The target was molybdenum cofactor biosynthesis protein MoaE, from Candidatus Bathyarchaeota archaeon.

Target sequence: MGLPYLLEILKRNADFRKAGAVATFTGVVRGFTSEGKTVTKLEYQVYEEKALQSLEKIRADLLAMPGIVEVMIHHLIGSFSAGEEVVYVIVAGRSRADVFPVLERAIERLKLETPIWKKEYTIDDSYWVGERMRQTVER

Starting minibinder, 70 residues: MDFDDFINGKGGFDPDNPRSRKFLRLYREFNRLERRLQGKPDEPKFSLIIFSIELLEIMVEDLEEALKKQ

Backbone model:
């Protein structure tokens, strides 16, 4: 399941003919931390029911904005390697002026309002992004 | 911020709402079928998705057809 398929599904929206622009964001697992350490694994965890409630609220709010046709959010949960695509956010709407701000807002609200946590693993440790919790691997 | 609405169950996703229940059923079915199609039923991976129920229904139908071809 990737971006090309999600775009095919989007085009089957009954109102897609109203769209003049589609903007997308793809979240990809970085190969290095902000400190330059090699990432060996990235783990997403979730409080699933609350996350779905938050995402539905976010989508409903953004879908109601002028010129918006559809908002699709697809966040993978589990463990991933560097280079894997893990998040898709897709906004279709009348024009680029309508969709770009809504895409940015969707991403910001996703980060701030949903109980989804990212844990980065490196050769020597792991930590939750945004709330550092270092674990040293004993040899 | 919608934190109070989230805590009090206000907003679009309500487990007592028939459309919310239909969404949850399709959401769970989508994840079950996707893992079977990818041949990774034992990996703890799943998709947290939100978009229109009508599109999710189409995705479930597509996955059902793909599994019939296996």

Every structure and binding outcome here was computed rather than measured.

## Candidate 1: L55K

The model's verdict on L55K was essentially unaltered binding, so the starting design remained the running best. In the binder's third helix, leucine had rested against target I9, R12, N13 and E70. Lysine traded R12 for M72 and formed a salt bridge with E70, which may only have offset the cost of putting a charge beside hydrophobic residues.

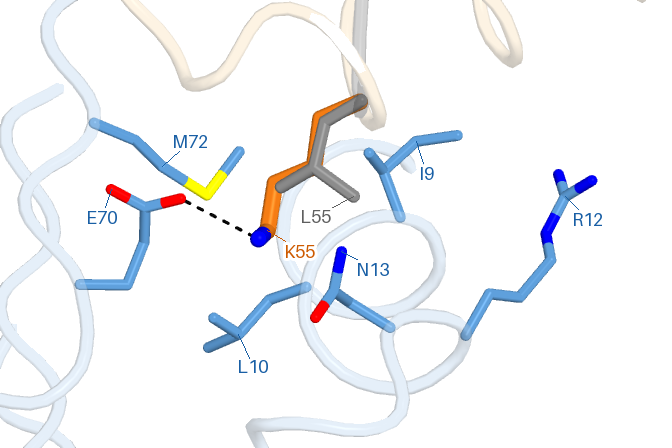
L55K, with the old side chain in gray, the new one in orange and target residues, including I9, N13 and E70, in blue. The close-ups each come from a single predicted structure, whose polar contacts are dashed; the text follows the consensus of the predictions, so the two can differ.

## Candidate 2: K45R

With K45R, the binder ranked above the running best in predicted binding, and the mutation was carried forward. The lysine, in the loop before the binder's strand, had touched target F80 and hydrogen-bonded to the backbone of S79. Arginine kept both interactions and added a salt bridge to target E84, a plausible benefit of its longer reach and broad charged tip.

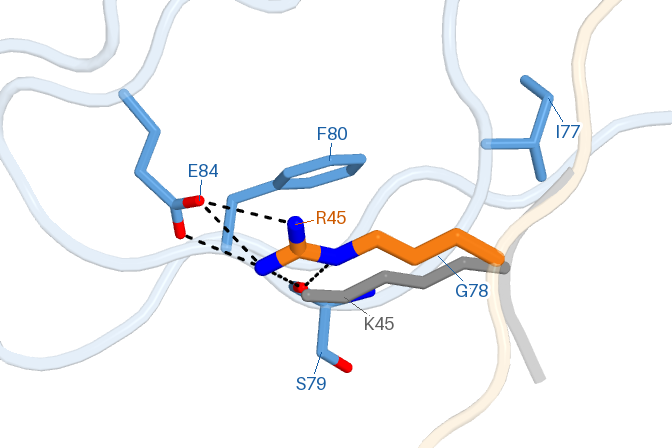
K45R beside target S79, F80 and E84.

## Candidate 3: F51E

Were the binder to take on F51E alone, the expected result would be a large loss of binding. Just past the strand, phenylalanine had contacted target L6, M72, I73 and H74. The variant could not be placed reliably, so its contacts were unknown. With the neighboring binder residues unchanged, exchanging a ring for a charge may have cost too much packing.

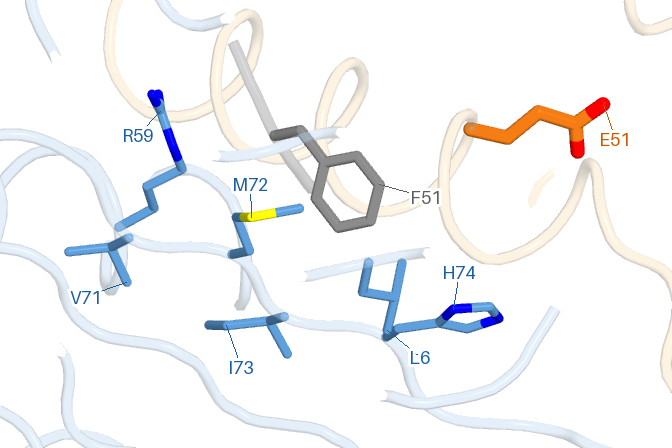
F51E overlaid on the earlier pose, near target L6, M72 and H74.

## Candidate 4: G12Y+Y27F+L48F

The prediction for G12Y+Y27F+L48F was severely impaired binding. Binder loop residue 12 lost its backbone hydrogen bonds to target E49 and Q53, while Y27F, in the second helix, removed the hydroxyl that bonded to target E48. On the strand, the bulkier F48 reached target V46 and E48 but left I116. Any of these changes could have contributed.

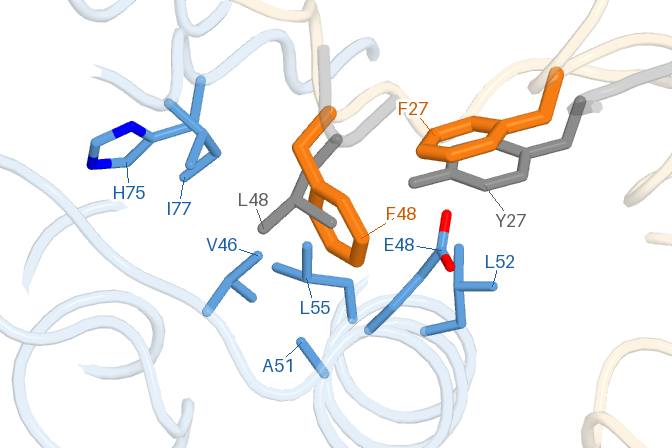
L48F and Y27F with target V46, E48, L52 and H75.

## Candidate 5: M1Q

M1Q left the design level with the running best as a predicted binder. The binder's first residue had leaned on target E49, whereas glutamine found no lasting partner, suggesting that this terminal contact mattered little.

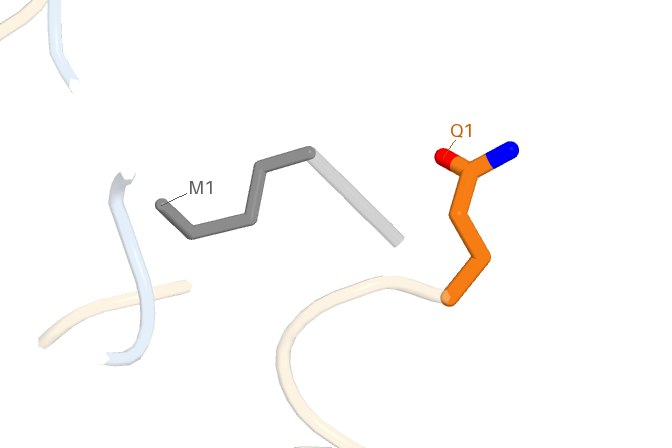
M1Q with the old binder overlaid on the new pose and no target residue near enough to draw.

## Candidate 6: F3L

Adopting F3L would, by the model's estimate, bring no real change in binding. Phenylalanine in the binder's first helix had touched target E48. The smaller leucine let that contact go, apparently at little cost.

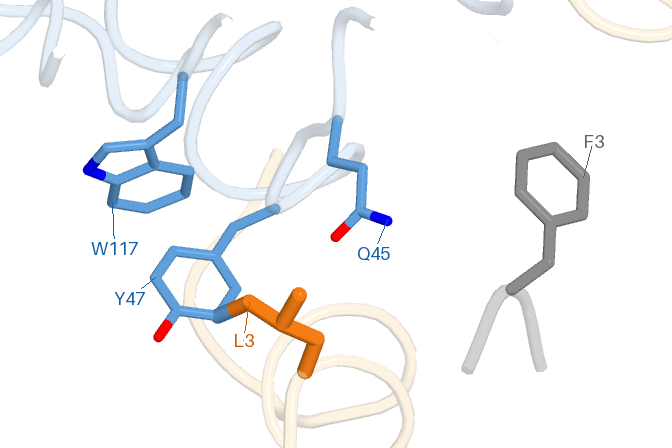
F3L with target Q45, Y47 and W117, the old binder overlaid on the new pose.

## Candidate 7: F51L

For F51L, the model reported greatly weakened binding and offered no trustworthy arrangement of the complex. Leucine kept the position hydrophobic, so hydrophobicity alone seemed unable to replace the ring's fit against target L6, M72, I73 and H74.

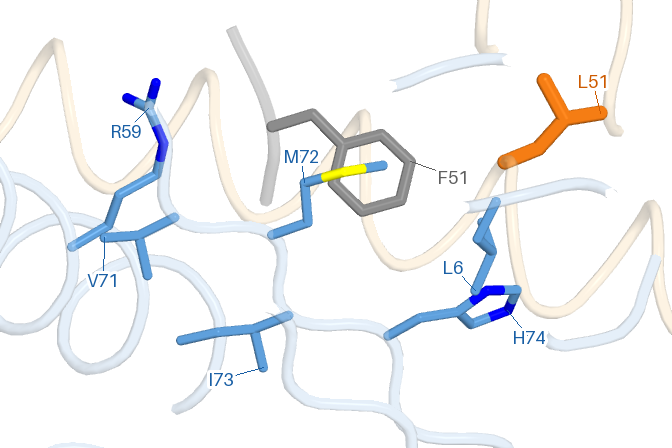
F51L superimposed on the earlier pose, beside target L6, M72, I73 and H74.

## Candidate 8: D62Q

With D62Q, the design was expected to bind about as well as the running best. In the third helix, glutamine preserved aspartate's hydrogen bond to target Y5 but gave up its salt bridge to R12. Binder M59 also picked up a contact with target M1, so the bridge may have been either dispensable or compensated for.

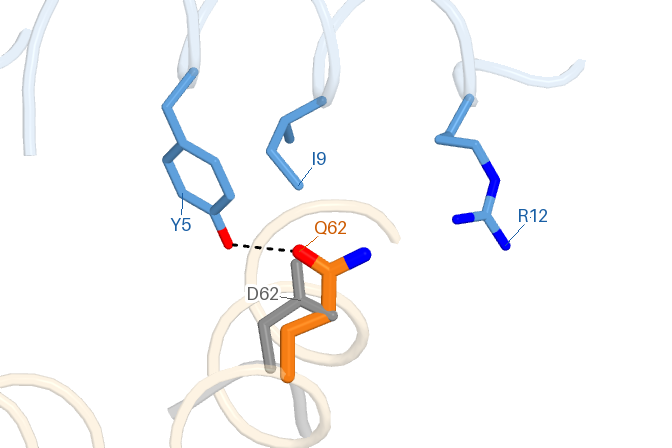
D62Q next to target Y5, I9 and R12.

## Candidate 9: F3A+K10E+L48Q

Taking on F3A+K10E+L48Q would mean a predicted loss of binding. Binder A3 no longer reached target E48, and loop position 10 had no stable contact before or after. Q48 retained the backbone bond to target H75 but lost leucine's contacts with target A51, L55 and I116. A polar group in this hydrophobic pocket was a likely cause, though it was not tested alone.

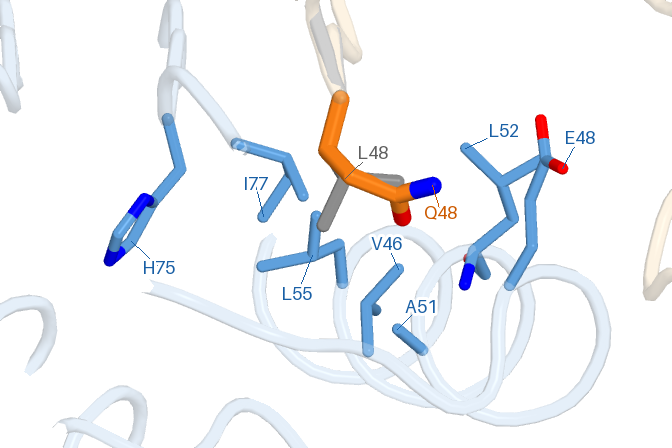
L48Q among target V46, L52, H75 and I77.

## Candidate 10: M1N+I50S+S52E

Modelled binding for M1N+I50S+S52E came out about the same. Binder N1 lost touch with target E49, and in the loop after the strand, S52E replaced a hydrogen bond to target E70 with a nearby like charge. The small S50 kept the strand's backbone bond to target I73, hinting that bulk was optional there.

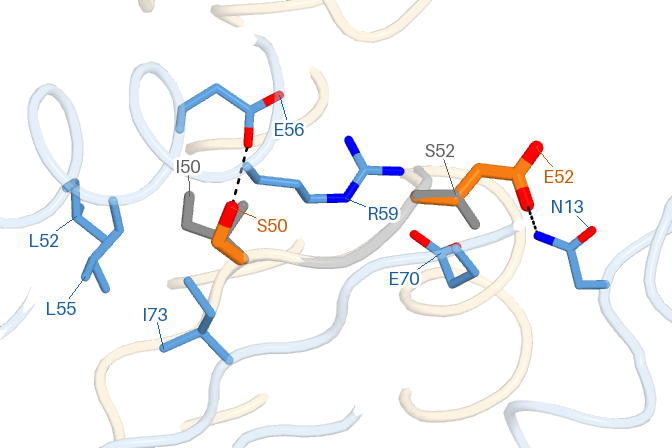
I50S and S52E with target L55, R59, E70 and I73.

## Candidate 11: L48R

L48R put the design far below the running best in predicted binding. Leucine had nestled among target A51, L52, L55, H75 and I116. No dependable bound structure emerged for arginine, whose long, charged side chain probably suited this greasy pocket poorly.

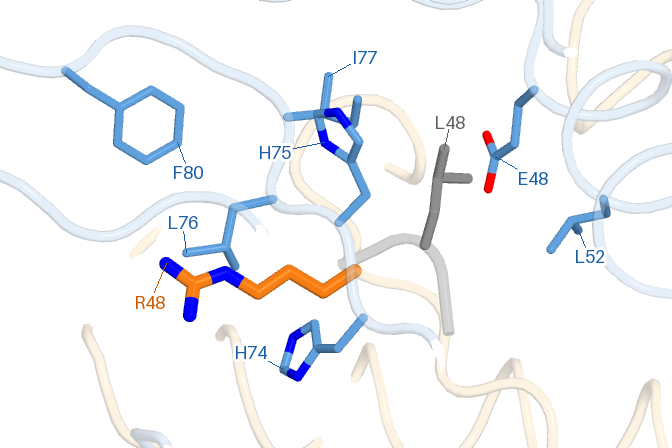
L48R overlaid on the earlier pose, near target L52, H75 and I77.

## Candidate 12: F46R+L55M+D62S

If the binder acquired F46R+L55M+D62S, binding would be expected to fall. On the strand, R46 kept the backbone bond to target I77 and formed a salt bridge with E48, but lost the ring's contact with target V46. Binder M55 exchanged target R12 for L10 and M72, and S62 only grazed Y5. The new contacts apparently failed to repay the losses, though no single mutation could be blamed.

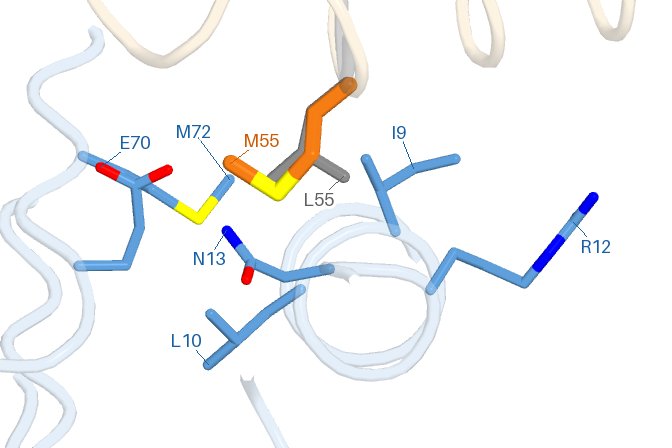
L55M beside target I9, L10, N13 and M72.

## Candidate 13: R45V

The computed effect of R45V was sharply impaired binding, with no reliable placement on the target. A short, uncharged valine could not reproduce arginine's bonds to target S79 and E84, which plausibly explained the drop.

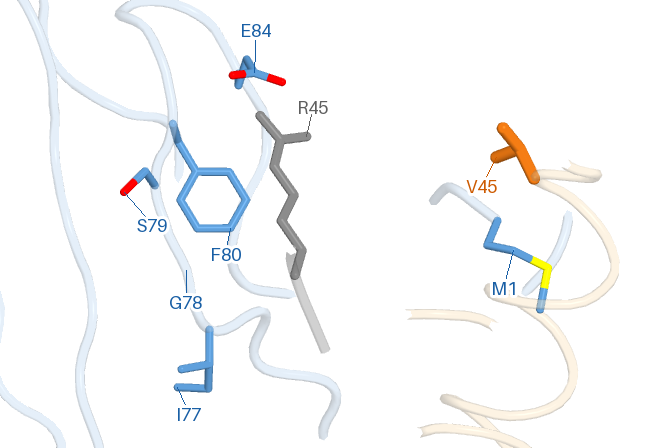
R45V superimposed on the earlier pose, with target S79, F80 and E84.

## Candidate 14: F6N+L48D+F51W

With F6N+L48D+F51W, predicted binding fell far short of the running best, and the complex was too uncertain to read contacts from. Binder F6, in the first helix, had lain against target E49 and L52. Losing that ring, charging the pocket residue at 48 and enlarging the ring at 51 could each have hurt.

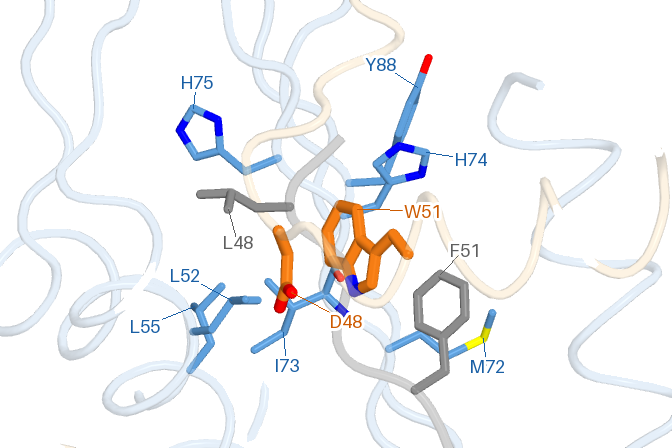
L48D and F51W overlaid on the earlier pose, near target L52, L55, M72 and H74.

## Candidate 15: L48A

Switching to L48A would bring a large loss of modelled binding. Alanine maintained the backbone hydrogen bond to target H75 but surrendered all of leucine's packing. Since it introduced no charge, the result suggested that the pocket needed filling and that strand pairing alone was insufficient.

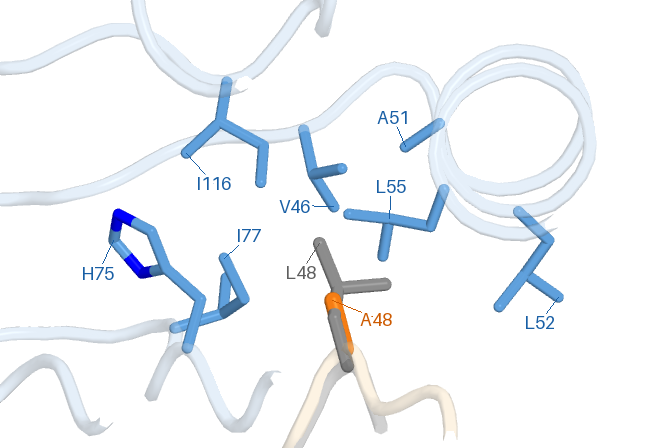
L48A with target A51, L52, L55, H75 and I116.

## Candidate 16: M1H+G11T+L55F

For M1H+G11T+L55F, the model indicated weaker binding. Binder H1 had no regular partner, and loop residue T11 merely brushed target E56. F55 gained target L10 and M72 while leaving R12, and binder S52 lost its hydrogen bond to E70. The larger ring may have disturbed this corner, but its effect was not isolated.

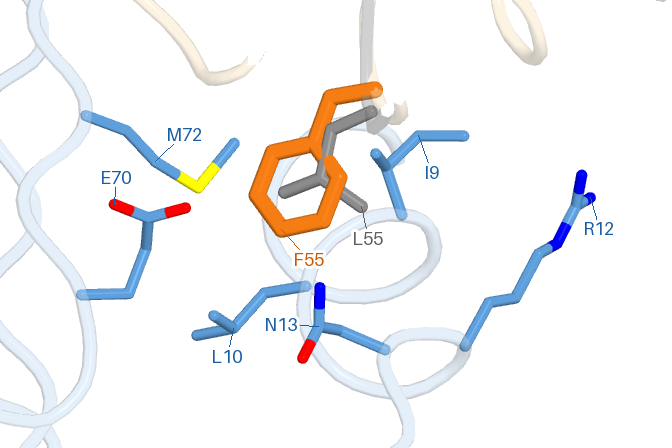
L55F among target I9, L10, N13, E70 and M72.

## Candidate 17: I50A+F51E+L55Q

With I50A+F51E+L55Q, the design ranked above the running best as a predicted binder, and all three mutations were kept. Binder A50 lost target E56 but held on to target L55, R59 and the I73 backbone. E51 gave up target L6 and I73, stayed against M72 and hydrogen-bonded to H74, which binder S47 released. Q55 added a hydrogen bond to target N13.

F51E alone had been very damaging in the model, so its effect depended on its companions. Perhaps the smaller residue at 50 or the polar one at 55 let glutamate settle into a useful position.

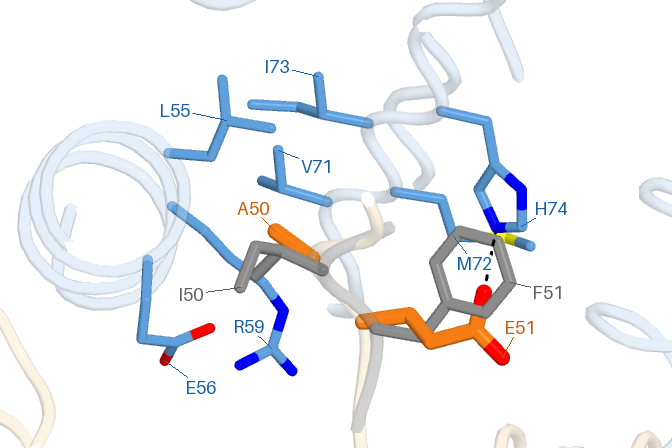
I50A and F51E with target L55, R59, M72 and H74.

## Candidate 18: F3Y+P44T+S47I

Adding F3Y+P44T+S47I would cause a steep loss of predicted binding, and the variant had no convincing bound position. Binder F3 had lacked a consistent contact, while P44 had only skimmed target I77 and G78, and S47 target H75 and L76. These faint contacts did not explain the result.

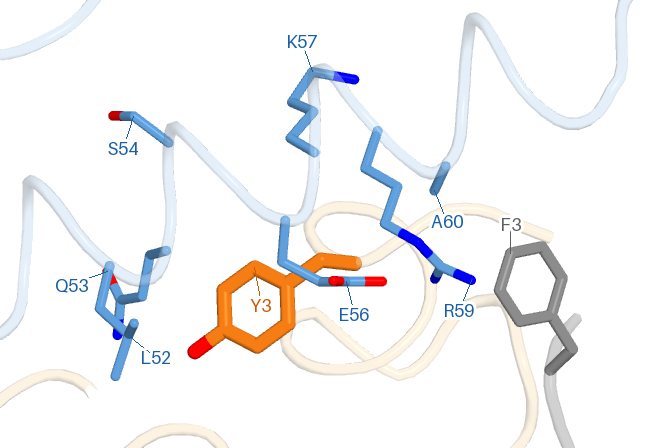
F3Y overlaid on the earlier pose, near target Q53, E56 and K57.

## What this target wants from a binder

The best design was candidate 17, carrying K45R+I50A+F51E+L55Q. It was predicted to bind far better than the start, with a confidently modelled interface.

Final sequence: MDFDDFINGKGGFDPDNPRSRKFLRLYREFNRLERRLQGKPDEPRFSLIAESIEQLEIMVEDLEEALKKQ

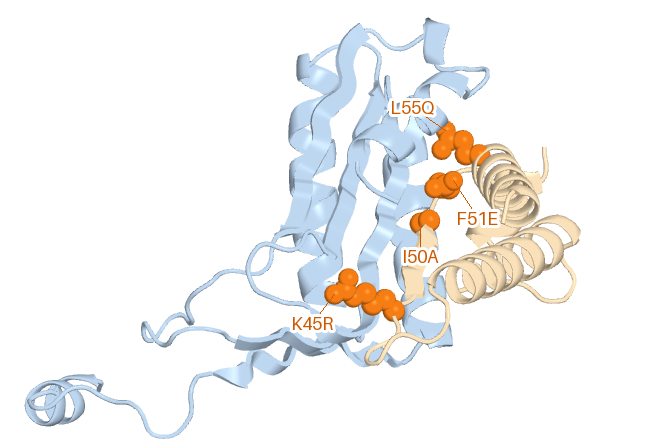
The final complex, with the target in pale blue, the binder in pale orange and the side chains of K45R+I50A+F51E+L55Q as orange spheres.

The predictions favored a binder strand whose residues 46, 48 and 50 paired with the backbone of target I77, H75 and I73. Position 48 preferred leucine to fill a hydrophobic pocket, while 50 could be small. Phenylalanine at 46 and tyrosine at 27 also lined the interface, though neither was tested alone. Before the strand, arginine at 45 did best, reaching target S79 and E84.

After the strand, position 51 favored phenylalanine in its original setting, or glutamate when accompanied by A50 and Q55, a combination that offered hydrogen bonds to target H74 and N13. Single mutations at binder positions 1, 3 and 62 made little difference. The predictions argued against shrinking or charging residue 48, putting a short hydrophobic residue at 45, and replacing F51 without regard to its neighbors.